Side-chain preferences of a helical minibinder against SdhE

A binder for this site on the FAD assembly factor SdhE faces a mixed surface, where tryptophan, leucine and methionine lie among acidic, basic and amide side chains. Covering the nonpolar groups risks stripping water from their polar neighbours, which then need new partners. All structures and binding outcomes described here are computer predictions, not measurements.

The target sequence is: MIASKSLVHNLDVRRSRIVYRAWHRGIREMDLIFGQYVDAHIADFDNNQLDELEHTMSFEDRDLLSWMTGEVATPVDTNTAMFRAIVAYRAKMDFV

The starting binder, 63 residues long, is: SLEDERDEAFFDEYRDFYREYKRVRRENGGDEESPEVRAYKARLKRMNKKLSKIVRRRQRARQ

Two binder helices meet the site. The first lies against target W23, R28, E29, L32, Q36 and D39, while the second runs from target M93 and D94 past E29 to T69 and E71. Each variant is built on and compared with the template, the best design so far, which at first is the starting binder.

F11Y scores level with the template. The ring still rests on target R28 and E29, and its new hydroxyl hydrogen bonds to E29. Binder Q63 loses touch with target E71, which may offset the gain. F11 stays.

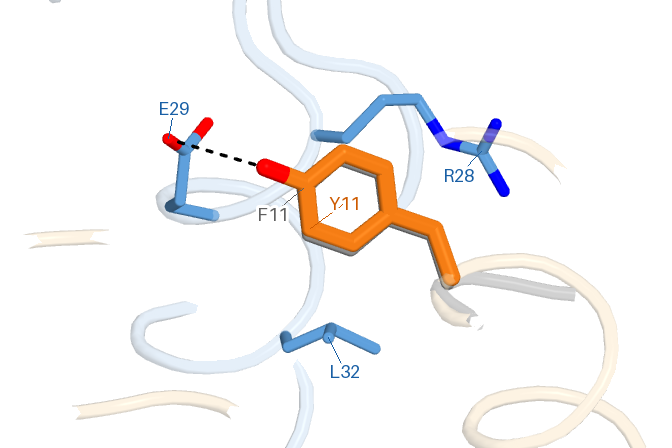
F11Y beside target R28, E29 and L32, with the old side chain in gray, the new one in orange and target residues in blue. These views use one predicted model apiece and draw its polar contacts as dashes; some don't hold up in repeat predictions, and the text doesn't count them.

R15M+Q59L scores about the same as the template and is not kept. Methionine preserves the arginine's contact with target W23 and also reaches L32. Leucine gives up the glutamine's hydrogen bonds to target T69 and E71 and lies against L65 and S66, so added packing may roughly balance lost polar contacts.

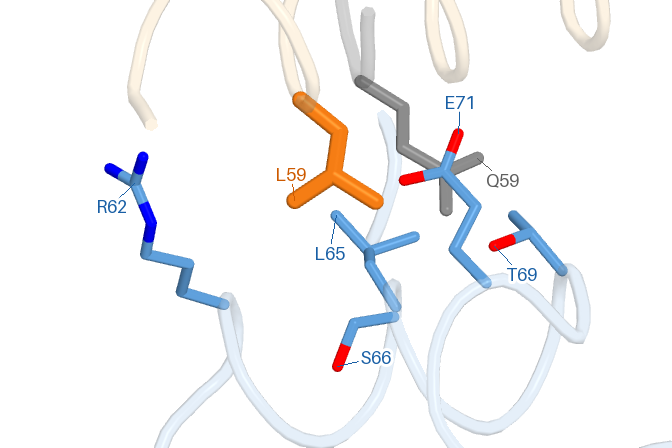
Q59L near target L65, S66, T69 and E71.

Y18W makes no appreciable difference, and the template stands. Like the tyrosine, the indole touches target W23 and Q36, and it adds packing and a hydrogen bond with D39. At the far end of the interface, however, binder Q59 and Q63 lose contacts with target E71.

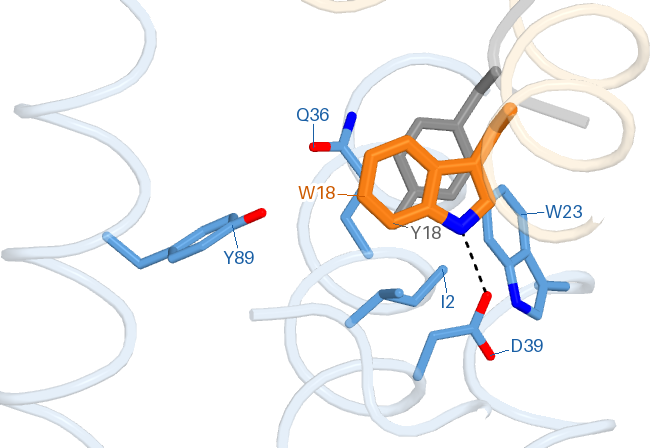
Y18W among target W23, Q36 and D39.

D12E+R58F scores far below the template. Binder D12 and R58 originally form salt bridges with target R28 and E29, respectively. The variant cannot be placed reliably on the target, so its contacts are unknown. Lengthening the acid or removing the positive charge could each disturb this pairing.

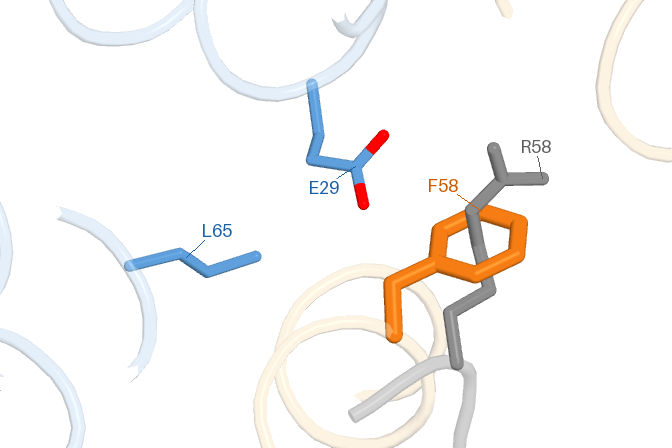
R58F, overlaid on the template's pose, near target E29 and L65.

R58H+Q59L scores below the template, again without a dependable binding geometry. Histidine is shorter than arginine and mostly neutral, making it a doubtful partner for target E29, and leucine cannot reproduce the hydrogen bonds to target T69 and E71. Both variants lacking binder R58 fall behind, suggesting that its salt bridge matters, although neither isolates it.

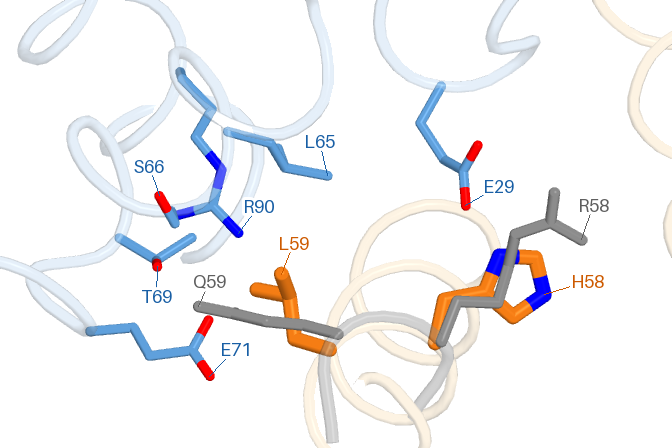
R58H and Q59L with target E29, L65, T69 and E71.

R15V+Y18E+L51V falls far below the template. The original residues cover target W23, Q36 and L32, and the variant's placement is too uncertain to interpret. Valines have less reach and suit helices poorly, while glutamate replaces a ring with a charge near target D39. Any of these changes could contribute.

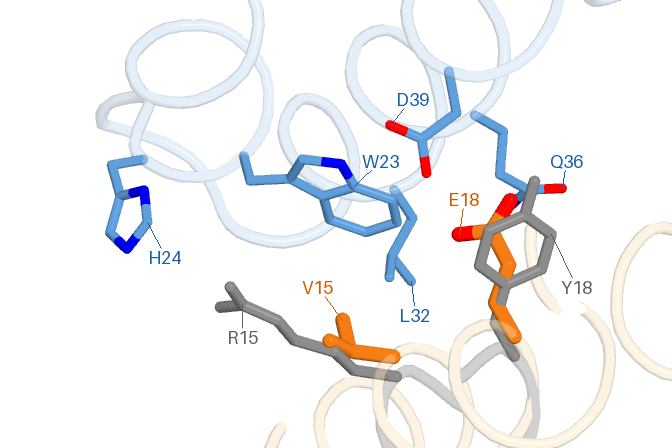
R15V and Y18E, overlaid on the template's pose, near target W23, L32, Q36 and D39.

With Q59R, the design scores on a par with the template, so glutamine remains. Arginine touches target E71 but forms no salt bridge, and the hydrogen bonds to T69 and E71 disappear. Those bonds therefore seem dispensable in this setting.

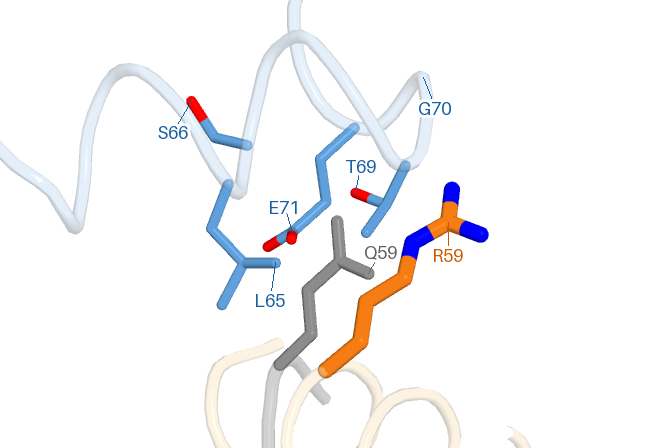
Q59R beside target T69 and E71.

K22R+R25L+S52T also ties with the template and is set aside. Binder position 22 trades a salt bridge with target D39 for a hydrogen bond to its backbone. Threonine keeps the serine's bond to target D94, packs against that residue and adds a bond to R90. Position 25 has no lasting contact in either form.

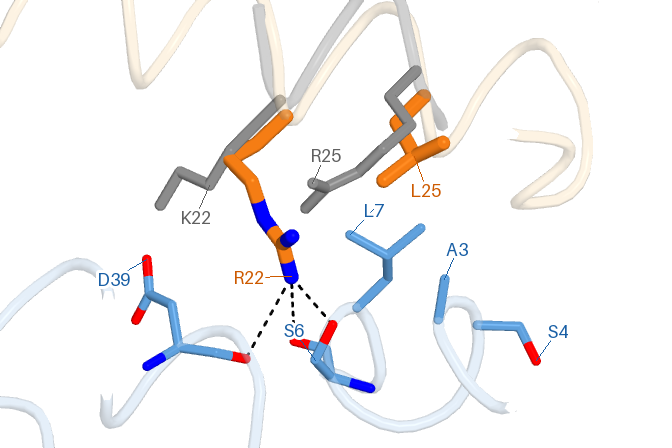
K22R and R25L with target S4, L7 and D39.

N28H+Q59L scores below the template. Neither residue at binder position 28 engages the target steadily, while leucine again replaces hydrogen bonds with packing, here against target L65, S66 and T69. Since Q59L is tolerated alongside R15M, these contacts do not settle the cause.

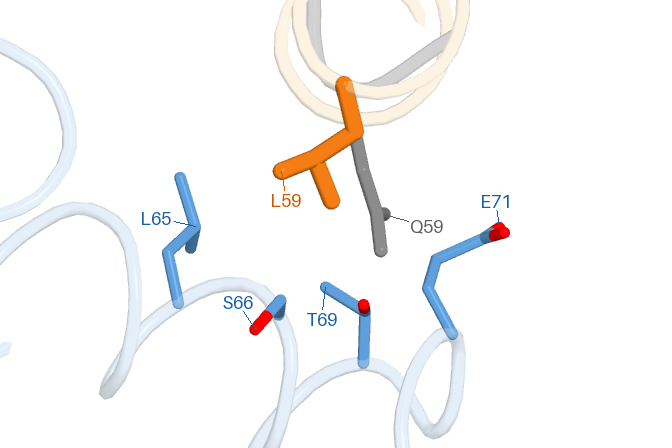
Q59L among target L65, S66, T69 and E71.

Y14L+R19F+R25L scores far above the template and takes its place. Leucine at 14 keeps the tyrosine's contact with target L32 but releases Q36. Phenylalanine settles against target W23, where the arginine had no steady partner, and binder L25 remains unengaged. The binder shifts, bringing its F11 onto target L32 and its Y18 into a hydrogen bond with target D39, while bonds to target D94 and E71 are lost. Better nonpolar coverage of W23 and L32 plausibly explains the gain, but no single mutation can be credited.

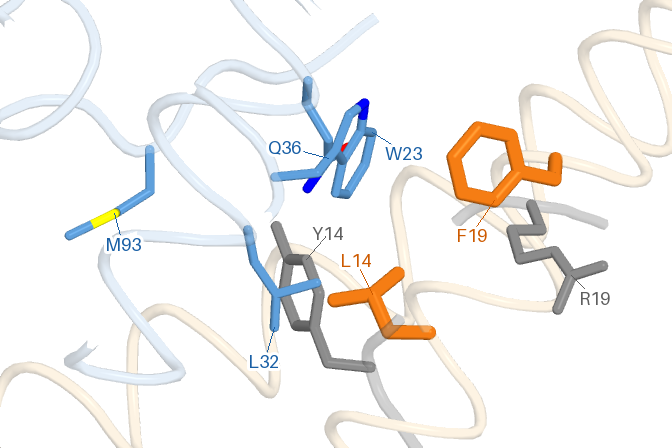
Y14L and R19F with target W23, L32 and Q36.

On this background, Y18W scores above the template and is carried forward. The indole retains the tyrosine's contacts with target W23, Q36 and D39, including the hydrogen bond to D39, and extends to A40. The binder moves again, gaining hydrogen bonds from its K22 to the target D39 backbone and from its S52 to target D94. The same mutation is neutral in the starting binder, so its value appears to depend on the surrounding residues.

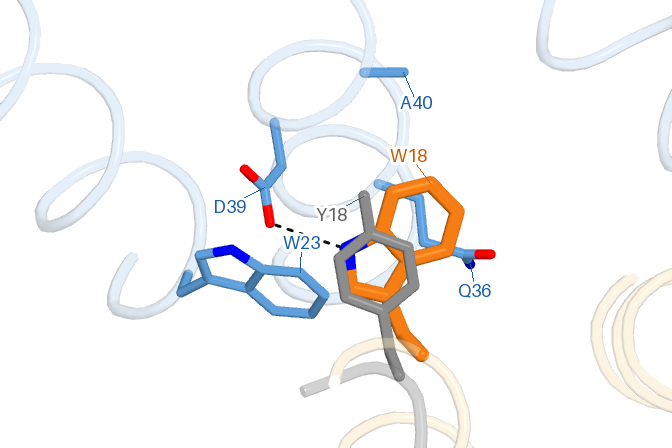
Y18W beside target W23, Q36, D39 and A40.

W18Q+R26V+K45V scores far below the new template. Glutamine hydrogen bonds to target Q36 and D39 and still touches W23, but no longer packs against D39 or A40. Binder V45 loses the lysine's contact with target V96 and only grazes M93, while binder V26 just brushes target H9. An extra hydrogen bond probably cannot replace the broad indole surface, though the valines may share the blame.

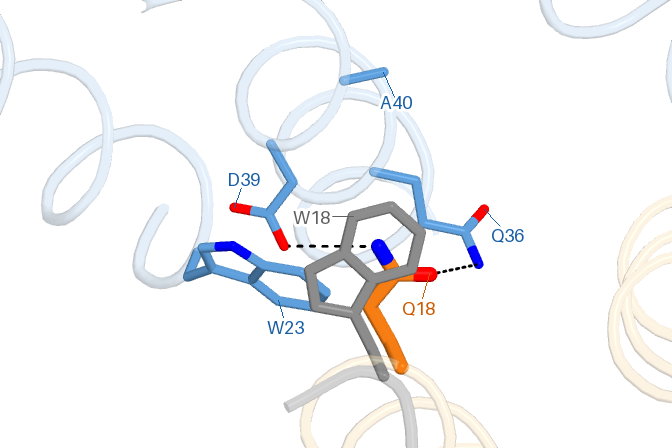
W18Q with target W23, Q36, D39 and A40.

G30N+D31K+N48M likewise lands far below the template. Methionine lies against target Q36 and M93 but lacks the asparagine's hydrogen bond to Q36, and binder R62 loses a salt bridge to target E29. The new residues at 30 and 31 make no steady target contact, although replacing a glycine and reversing a charge could strain the loop between the binder's helices.

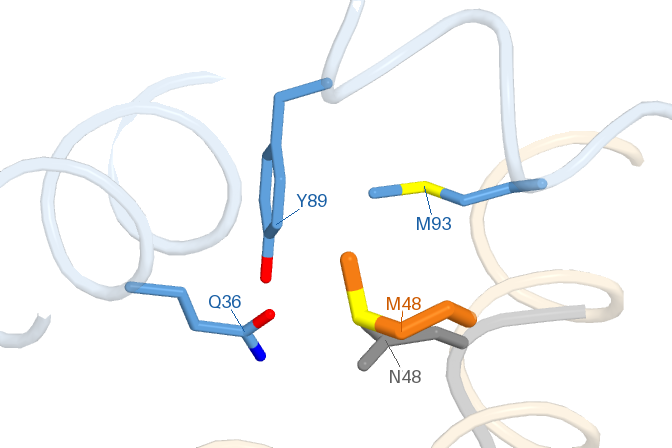
N48M near target Q36, Y89 and M93.

R26T scores level with the template and is not adopted. Neither side chain at this first-helix position holds on to the target, consistent with a site outside the interface.

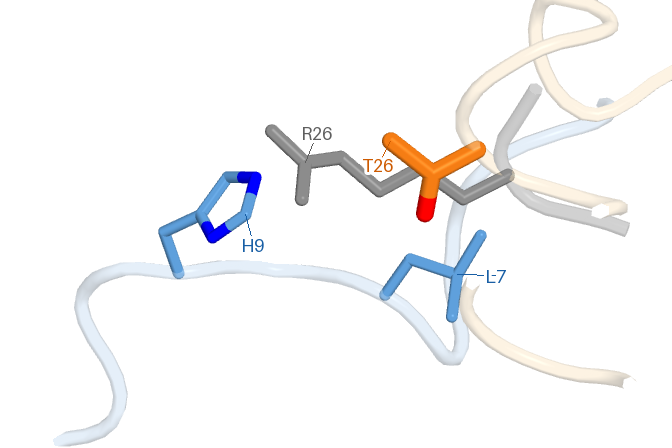
R26T with target L7 and H9.

For W18F+N48T, the result is far below the template. Phenylalanine cannot donate the indole's hydrogen bond to target D39 and no longer reaches A40. Threonine still touches target M93 but loses the bond to Q36. The binder shifts, picking up contacts with target F95 while shedding polar links to D39, D94 and E29. The two original side chains may help hold the helices in register, but their effects are not separated here.

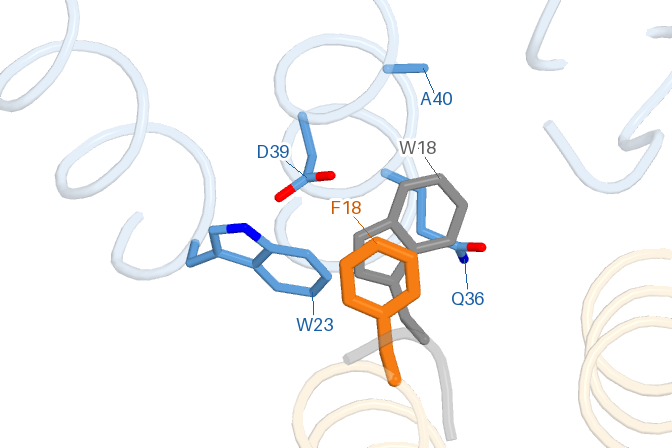
W18F beside target W23, Q36, D39 and A40.

S52R scores much like the template, which keeps its serine. Arginine exchanges hydrogen bonds to target D94 for packing against K92 and M93 as the binder repositions, apparently an even trade.

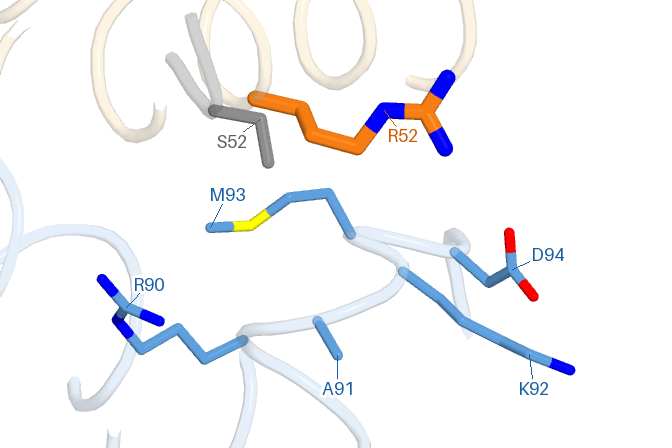
S52R near target K92, M93 and D94.

K49N+R56L scores above the template, and both mutations are retained. The original long, basic side chains only skim the target. Asparagine now packs against target D94 and hydrogen bonds to its backbone, while leucine meets target T69. Binder N48 also gains hydrogen bonds to target R90, and binder Q59 regains its bond to target E71. Together the mutations seem to seat the second helix more closely.

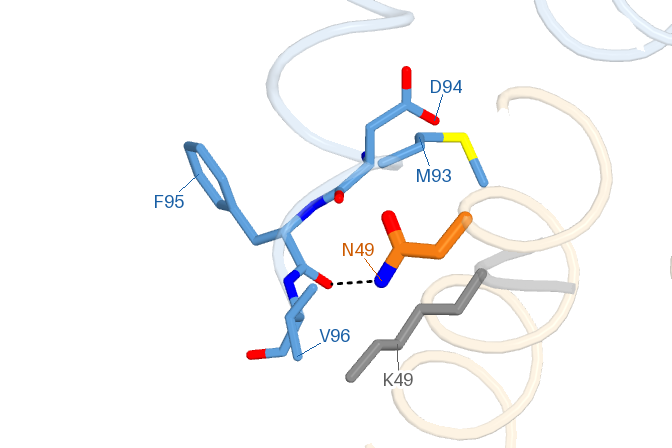
K49N with target M93, D94, F95 and V96.

The best design overall is thus Y14L+Y18W+R19F+R25L+K49N+R56L, which scores far above the starting binder and has a confidently modelled interface.

Its sequence is: SLEDERDEAFFDELRDFWFEYKRVLRENGGDEESPEVRAYKARLKRMNNKLSKIVLRRQRARQ

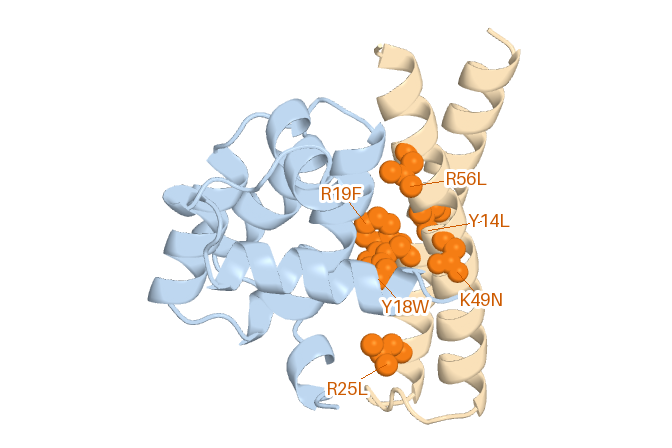
The final complex, with the target in pale blue, the binder in pale orange and side chains that differ from the start as orange spheres.

The predictions favor a binder that covers target W23 and L32 with nonpolar side chains, here F11, L14, W18, F19 and L51. Within that arrangement, binder position 18 does best as tryptophan, which combines a broad ring with a hydrogen-bond donor for target D39. Around this core, the favored design matches charges, pairing binder E8 and D12 with target R28, binder R58 with target E29, and binder K22 with target D39. Its second helix offers compact amides at 48 and 49 to target Q36, R90 and D94, and a leucine at 56 to target T69.

Binder positions 26, 52 and 59 tolerate the single substitutions tried. The changes to avoid, although each is seen only in combination, are smaller or acidic residues at 18, loss of R58 or N48, valines in place of longer interface residues, and alteration of the loop at 30 and 31. An added hydrogen bond alone is no assurance of better predicted binding, and every gain here comes with new packing against the target.